Interviewer: How does a small helical binder cover a long, greasy stretch of protein surface while accommodating the charged side chains along its edges? That is the problem posed by this site on an Abi-like protein from a marine sediment metagenome.

The target sequence, possibly a single domain, is MINFLNIKKIQNILERTDSNNISKDCFGIDEKILSSWIHTLVYIRNLCAHHSRIWNRTLAIKPKVPNKLAEWKGISSSKIFCIFLIFKKLIIMPGEWENFKNNLLQLLEEHNDIDIKRMGFPDDWGDRINSI

The starting minibinder is MSKSEFAAVRFLILIFSASSIVIVIVLYAAVAKSGKKNPKLEEEIVEALQEQDKEVEKAWKEMEELEKKEQ

Predicted starting complex, target first:
């Protein structure tokens, strides 16, 4: 029996805290958006832990699309690229985000044979990752 | 291991690490906003973090075993 990270335990913790203050004050997003994004990230983490093919996968647990973030315009919520926009928003320590971003850029540079369009990358993906 | 398989493994590690970091950031923010209002909630958060650490370690070991099989 596979032991997944318990999404219900994490969601219960968030519900017992003032999740509206956390989502708005710490991350600048609505609490329903934050809850949806955490659910998707737990799902993604569990897929990675089982060494599932993730780069081509259509997401079974799609994140809610935020209506106030222009960088999400035209982005598929069923492909992996939107997860990077979630990371950009939630990794609020700039050094940690820059480290992740640089590692991603280096990986894609070193492996330019990856078909990133199938992963949901738009033509202007660099602008979306690099924007403030 | 082929070039594309190596890239896929690096991609998995990158996403796994980042998703784990984000979950910890959110849980830490929850603890910080709570303060000392609810000791039971603090204990549950610590337990969730410990469970996540065990899952990360398990995932790392499984990745290492898959690399050995592919070599």
């Amino acid at each position: 029996m596979i032991n997944f990270l318990n999404i219900k335990k994490i969601q219960n913790i968030l519900e017992r805290t003032d999740s509206n203050n956390i989502s708005k004050d710490c991350f600048g997003i609505d609490e329903k958006i934050l809850s949806s994004w955490i659910h998707t990230l737990v799902y993604i983490r569990n897929l990675c832990a089982h060494h599932s093919r993730i780069w081509n996968r259509t997401l079974a647990i799609k994140p809610k699309v935020p209506n106030k973030l222009a960088e999400w315009k035209g982005i598929s919520s069923s492909k992996i690229f939107c997860i990077f926009l979630i990371f950009k928003k939630l990794i609020i320590m700039p050094g940690e985000w820059e480290n992740f971003k640089n590692n991603l850029l280096q990986l894609l540079e070193e492996h330019n044979d990856i078909d990133i369009k199938r992963m949901g990358f738009p033509d202007d993906w660099g602008d979306r990752i690099n924007s403030i | 291991m082929s070039k594309s398989e190596f890239a896929a493994v690096r991609f998995l590690i990158l996403i796994f690490s980042a998703s784990s970091i984000v979950i910890v950031i959110v849980l830490y923010a929850a603890v910080a906003k709570s303060g000392k209002k609810n000791p039971k909630l603090e204990e549950e958060i610590v337990e969730a973090l410990q469970e996540q650490d065990k899952e990360v370690e398990k995932a790392w070991k499984e990745m290492e075993e898959l690399e050995k099989k592919e070599q």

Designer: The binder has 71 residues. Its first helix lies along the hydrophobic surface, while its second initially makes little contact. The structures and binding effects here are all model predictions, so experiments might show something different.

Interviewer: Call the best design so far the template. What happens on changing binder glutamate 55 to glutamine?

Designer: The mutation is predicted to be neutral. Glu55, on the second helix, has no lasting contact with the target, and glutamine only grazes the target's Met1 and Ile2. The charge seems to matter little in this pose, and the starting design remains the template.

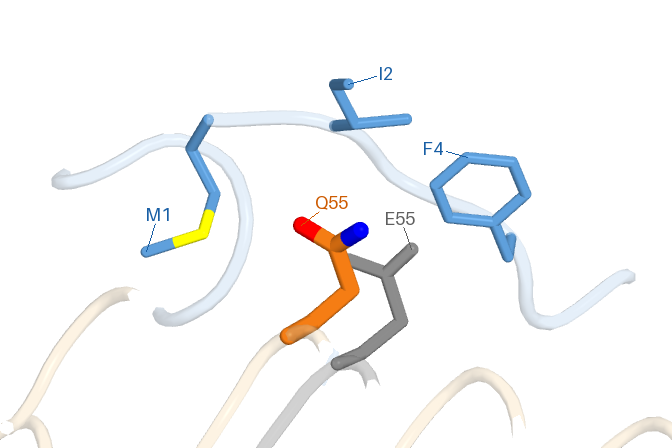
Glutamate 55 to glutamine, with the old side chain overlaid in gray, the new one in orange, and target Met1, Ile2 and Phe4 in blue. Dashes in these pictures mark polar contacts in a single prediction; the description keeps to bonds found in a majority of the models.

Interviewer: And methionine 63 to lysine?

Designer: Predicted binding is about the same, so methionine stays. Neither side chain engages the target steadily from this spot late in the second helix, which probably explains why an added charge makes no difference.

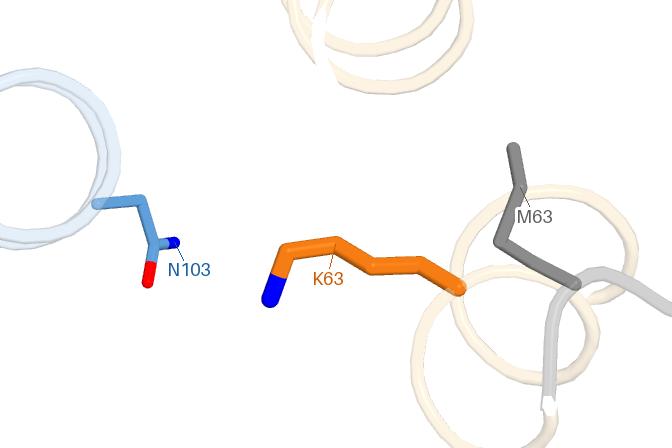
Methionine 63 to lysine, overlaid, with target Asn103.

Interviewer: What about alanine 7 to phenylalanine, early in the first helix?

Designer: This is predicted to improve binding. Alanine reaches only the target's His111. The phenyl ring keeps that contact and extends to target Trp55, Leu107, Leu108, Ile114 and Met119, apparently filling a hydrophobic pocket that a methyl group leaves open. Farther along the helix, binder Leu27 and Ala30 lose their contacts, but the added burial seems to outweigh that. This variant becomes the template.

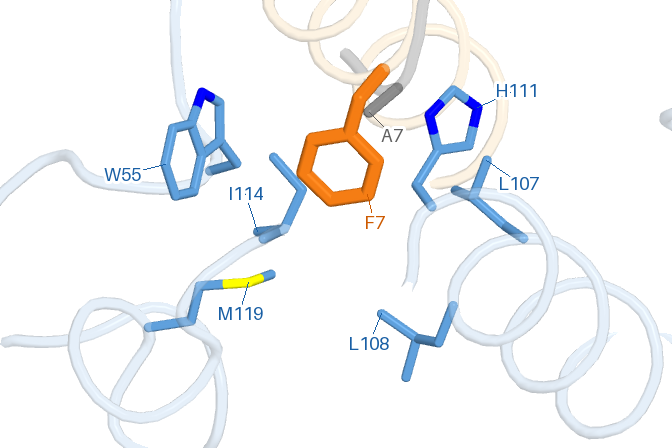
Alanine 7 to phenylalanine, with target Trp55, Leu107, Leu108, His111, Ile114 and Met119.

Interviewer: How does phenylalanine 11 to leucine fare together with lysine 58 to glycine?

Designer: The predicted effect is neutral, and neither is kept. Binder Phe11 rests against target Ile54, Trp55, Ile80, Phe84, Leu107 and Met119. Leucine holds on to Trp55, Phe84 and Leu107, while binder Ile15 picks up Ile80, perhaps compensating. Position 58, on the second helix, only skims the target with either residue.

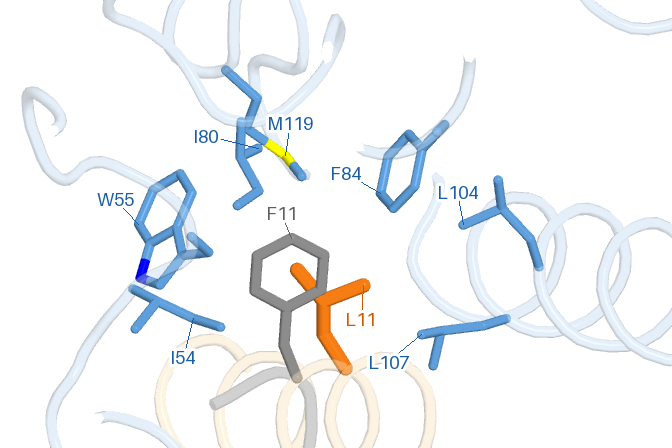
Phenylalanine 11 to leucine, with target residues including Trp55, Ile80, Phe84 and Leu107.

Interviewer: What does alanine 8 to glutamine do?

Designer: It leaves predicted binding essentially unchanged. Alanine, on the first helix, just brushes the target's Arg53 and Trp55, and the longer glutamine settles against both. Meanwhile binder Phe16 loses target Ala49, so the changes may cancel. The template stands.

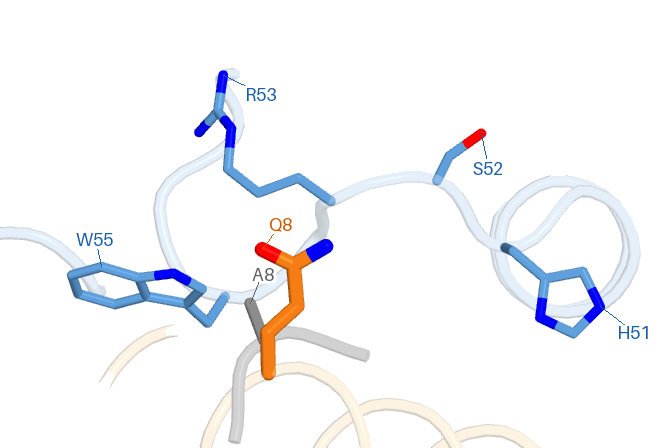
Alanine 8 to glutamine, with target His51, Ser52, Arg53 and Trp55.

Interviewer: And alanine 30 to valine, toward the other end of that helix?

Designer: The variant is predicted to bind about as well as the template and is set aside. Valine meets target Thr17 and Ile22, where alanine has no steady partner. A little extra packing at the end of the interface may be worth too little to register.

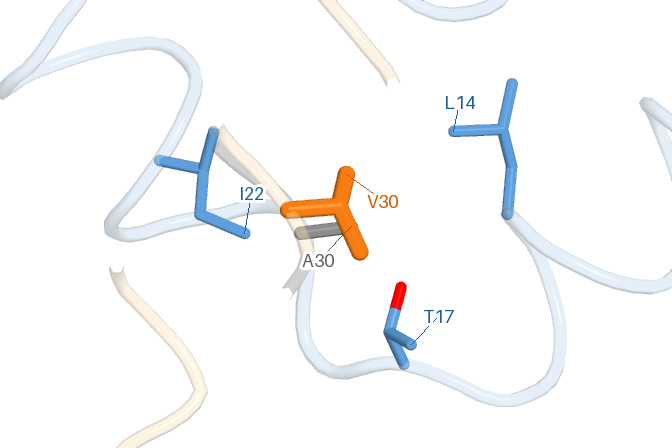
Alanine 30 to valine, overlaid, with target Leu14, Thr17 and Ile22.

Interviewer: What about leucine 12 to tyrosine with valine 22 to alanine?

Designer: Together they are predicted to be neutral, and the template keeps both original residues. Leucine lies against target Cys48 and His51, whereas tyrosine meets His51, Ser52 and Ile54. Alanine largely gives up valine's packing with target Leu41, Phe87, Leu90 and Ile91. The binder also shifts, and its Ile23 and Val26 find new hydrophobic partners, so the separate effects cannot be untangled.

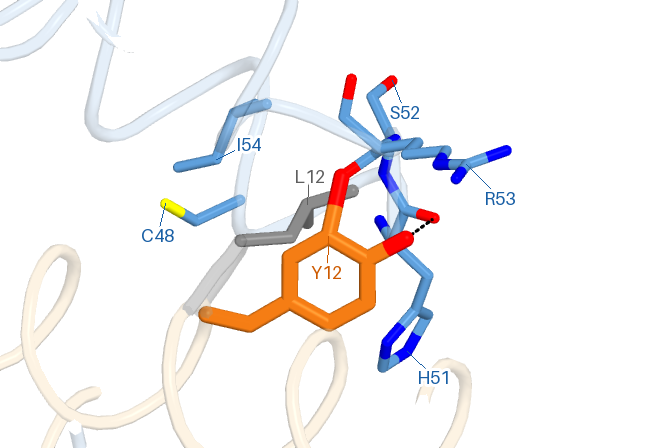
Leucine 12 to tyrosine, with target Cys48, His51, Ser52, Arg53 and Ile54.

Interviewer: How about isoleucine 21 to tryptophan?

Designer: No real change in binding is predicted, so isoleucine stays. From the middle of the first helix, both side chains lean on the target's Ile10. The much larger indole finds no further partner, which suggests that its bulk goes unused.

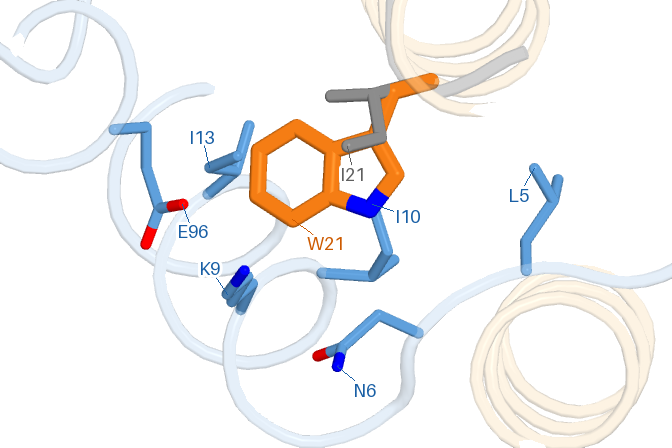
Isoleucine 21 to tryptophan, with target residues including Leu5, Lys9, Ile10 and Ile13.

Interviewer: On the second helix, what comes of glutamine 52 to tyrosine?

Designer: Its predicted effect is neutral, and it is not carried forward. Glutamine has only a glancing contact with target Arg45, while the tyrosine ring lies against target Leu5 and Ile10. The contacts don't explain why this brings no gain.

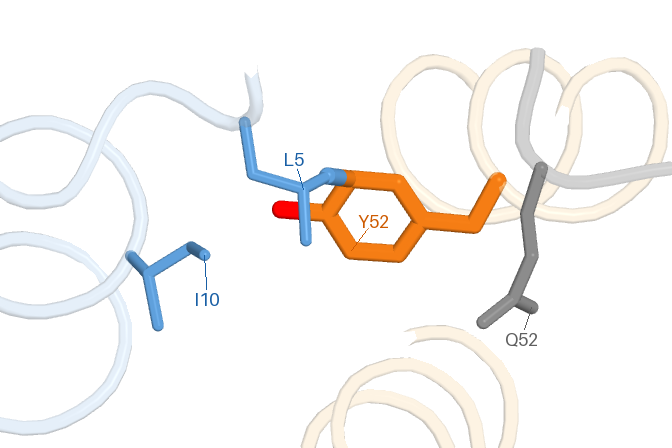
Glutamine 52 to tyrosine, overlaid, with target Leu5 and Ile10.

Interviewer: And phenylalanine 7 to tyrosine combined with phenylalanine 11 to tyrosine?

Designer: That pair is predicted to impair binding. At position 7, the ring loses target Trp55, Leu108, Ile114 and Met119 and sits by Leu107, Glu110 and His111. At position 11, it keeps only target Leu107 of its old partners and adds Leu108 and Ile114. Burying a hydroxyl without a hydrogen bond is costly, which could explain the rearrangement, although neither mutation can be blamed alone. Both phenylalanines stay.

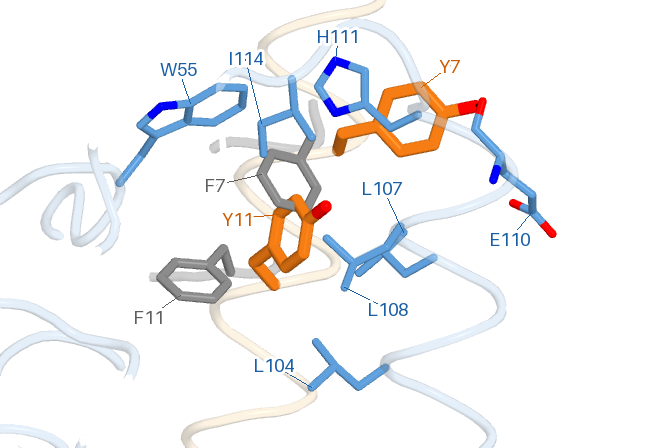
Phenylalanines 7 and 11 to tyrosine, with target residues including Trp55, Leu107, Glu110 and His111.

Interviewer: What does lysine 58 to glycine do by itself?

Designer: It is predicted to be neutral. Lysine only brushes the target's His51, and glycine makes no lasting contact, so there seems little to lose. Glycine generally destabilizes helices, but no penalty shows here. The template is unchanged.

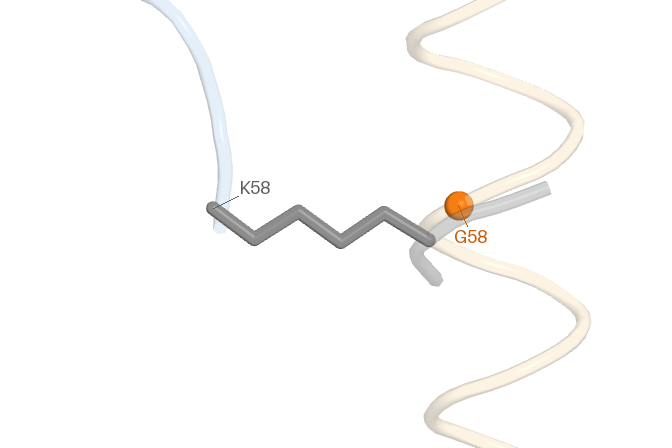
Lysine 58 to glycine, overlaid, with no target residue near enough to draw.

Interviewer: And its neighbor, alanine 59 to phenylalanine?

Designer: This variant is predicted to bind far better, and it becomes the template. Alanine has no steady contact, and even the ring only grazes target Cys48 and Ala49, too little to explain so large a gain. Elsewhere, binder Glu51 forms a salt bridge with target Lys9, binder Leu27 regains target Ile13, and binder Ser34 meets target Thr17. The ring may help seat the helices against the target, but that is an inference.

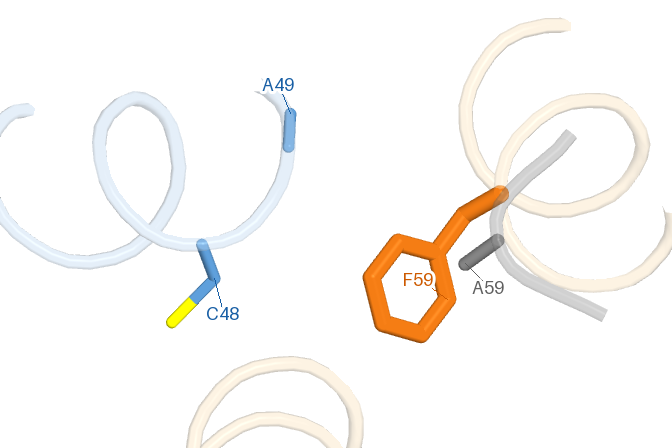
Alanine 59 to phenylalanine, overlaid, with target Cys48 and Ala49.

Interviewer: What follows from lysine 40 to glutamate plus isoleucine 45 to alanine?

Designer: Predicted binding hardly moves, and neither is adopted. Early in the second helix, glutamate just reaches target Arg16, where lysine has no regular partner, and alanine loosens isoleucine's contact with target Ile13. New packing by binder Ala48 and Gln52 may offset that loss.

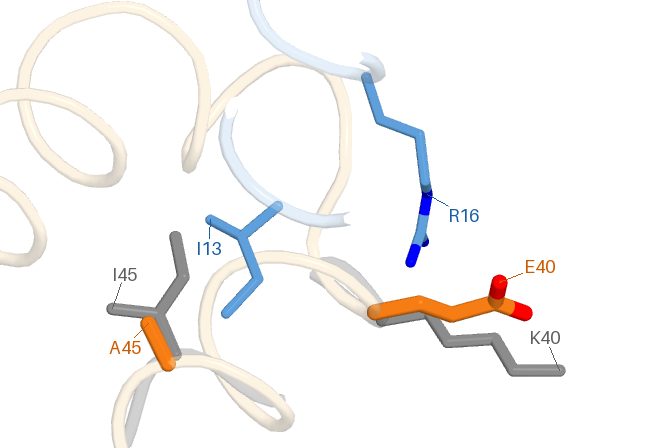
Lysine 40 to glutamate and isoleucine 45 to alanine, with target Ile13 and Arg16.

Interviewer: What about phenylalanine 11 to leucine alone, on this template?

Designer: The predicted effect is neutral. Leucine again retains target Trp55, Phe84 and Leu107 while releasing Ile54, Ile80 and Met119, and binder Ile15 again takes up Ile80. A sizable nonpolar side chain appears sufficient here, even without a ring. The template keeps phenylalanine.

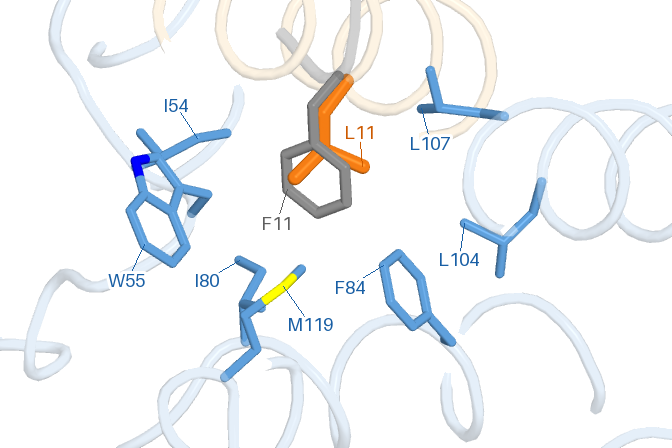
Phenylalanine 11 to leucine, with target residues including Ile54, Trp55, Phe84 and Met119.

Interviewer: How do leucine 12 to methionine and alanine 48 to threonine fare together?

Designer: They are predicted to boost binding, and both enter the template. Methionine lies against target Cys48 and His51, just as leucine does. Threonine keeps alanine's light contact with target Lys9 and Ile13 and also skims Leu5 and Ile10. A more flexible chain at 12 or a fuller one at 48 might fit more snugly, but the contacts give no clear reason, and neither mutation can take the credit alone.

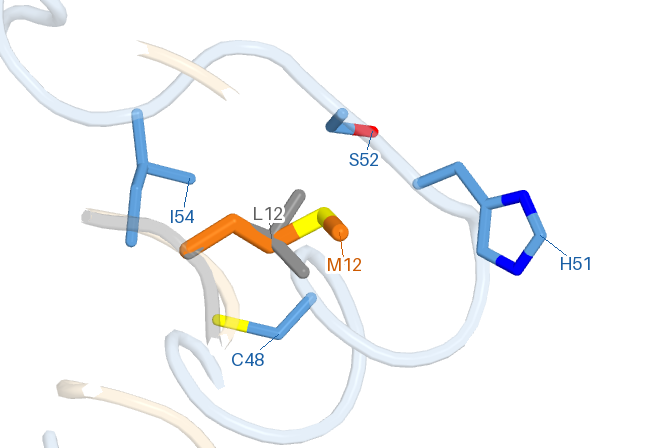
Leucine 12 to methionine, with target Cys48, His51, Ser52 and Ile54.

Interviewer: What does alanine 8 to glutamine do in this setting?

Designer: Once more it is predicted to be neutral, so alanine stays. Glutamine turns alanine's faint contact with target Arg53 and Trp55 into packing, and now also hydrogen bonds to the backbone of target Ser52, Ile54 and Trp55. Those bonds may only repay the cost of stripping water from the polar groups.

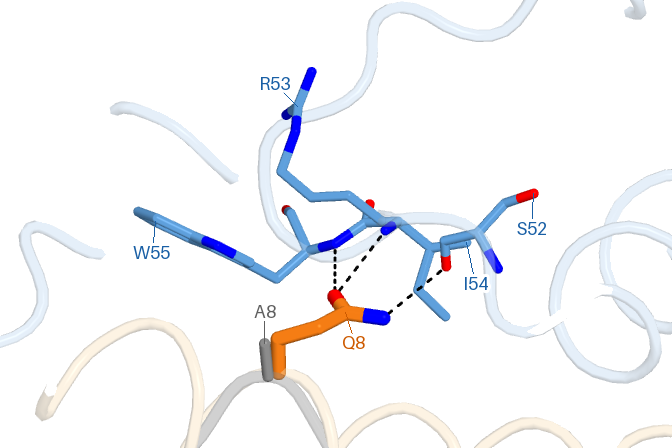
Alanine 8 to glutamine, with target Ser52, Arg53, Ile54 and Trp55.

Interviewer: And isoleucine 21 to leucine?

Designer: The variant is predicted to bind neither better nor worse, and is not kept. In this template isoleucine only grazes target Glu96, whereas leucine rests against both Glu96 and Ile91. Taken with the tryptophan result, this suggests a position fairly indifferent to hydrophobic shape.

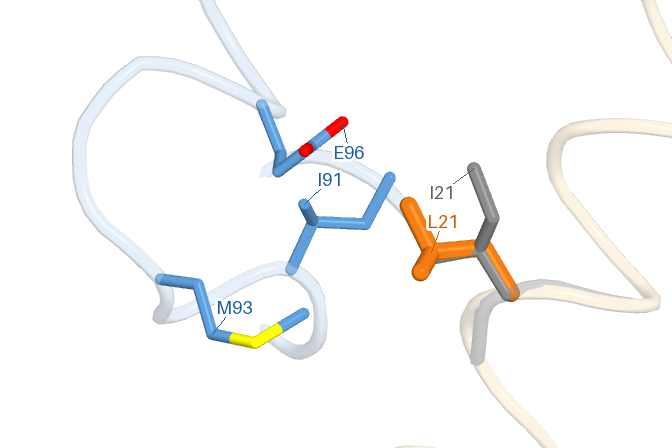
Isoleucine 21 to leucine, with target Ile91, Met93 and Glu96.

Interviewer: What about leucine 14 to valine with glutamate 62 to methionine?

Designer: The predicted effect is negative, so the template stands. On the first helix, leucine spans target Phe100, Asn103 and Leu104, but the shorter valine reaches only Phe100. On the second, methionine packs against target Ile2 and His51 but forfeits glutamate's hydrogen bond to His51. Binder Glu47 also loses its salt bridge to target Lys9, and binder Glu55 its bond to the backbone of target Leu5. Lost packing, lost polar bonds or both could be responsible.

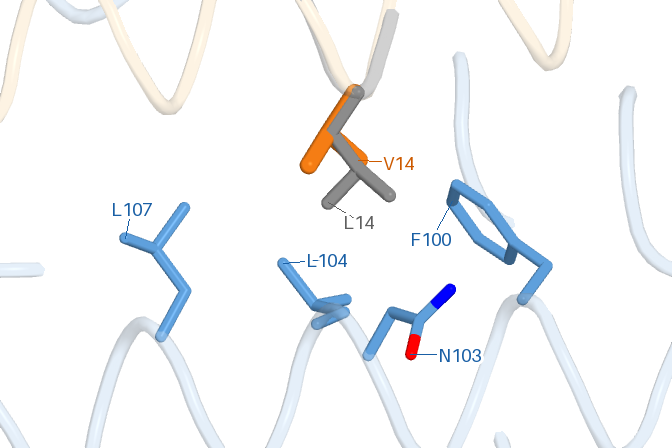
Leucine 14 to valine, with target Phe100, Asn103, Leu104 and Leu107.

Interviewer: And lysine 40 to glutamate with glutamate 55 to glutamine?

Designer: The combination is predicted to be neutral and is not adopted. Position 40 has no steady partner either way. Binder Glu55 now lies along the target's N-terminal loop, bonding to the backbone of Leu5 and forming a salt bridge with target Arg45. Glutamine instead hydrogen bonds to Arg45 and the backbone of target Phe4, which apparently serves about as well.

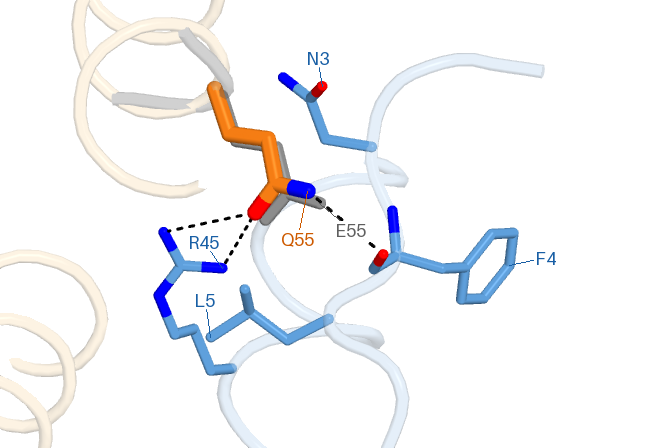
Glutamate 55 to glutamine, with target Asn3, Phe4, Leu5 and Arg45.

Interviewer: Which design comes out best overall?

Designer: The one carrying alanine 7 to phenylalanine, leucine 12 to methionine, alanine 48 to threonine and alanine 59 to phenylalanine. It is predicted to bind far better than the start, with a confidently modelled interface.

Its sequence is MSKSEFFAVRFMILIFSASSIVIVIVLYAAVAKSGKKNPKLEEEIVETLQEQDKEVEKFWKEMEELEKKEQ

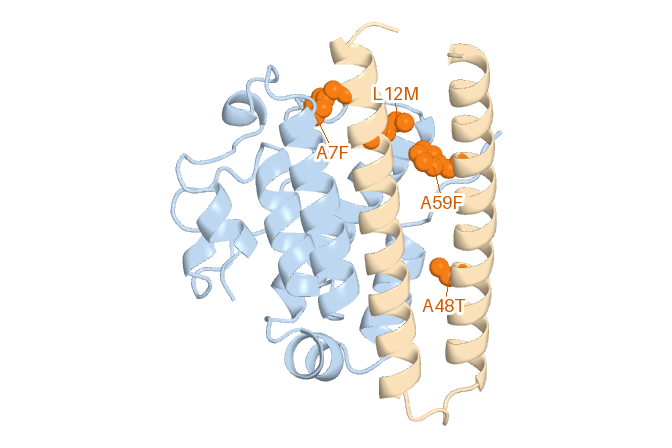
The final complex, with the target pale blue, the binder pale orange and the side chains that differ from the start as orange spheres.

Interviewer: So what does this target want from a binder?

Designer: The predictions favor a long nonpolar face on the first helix. Binder Phe7 and Phe11 share the pocket around target Trp55 and Leu107, with leucine also acceptable at 11. Binder Leu14, Ile15, Phe16, Val22, Ile25 and Val26 continue that face, though most are never varied.

On the second helix, they favor phenylalanine at 59, possibly for an indirect effect, and Thr48 in company with Met12 on the first. Polar residues line the edge in the final model: binder Glu44 pairs with target Arg16, Glu47 and Glu51 with target Lys9, and Glu62 with target His51, while glutamate or glutamine at 55 meets target Arg45.

The combinations to avoid, as modelled, are tyrosines at both 7 and 11, and valine at 14 with methionine at 62. Extra contacts from binder positions 8, 21, 30 and 52 bring no predicted gain, so touching more of this target is not enough by itself.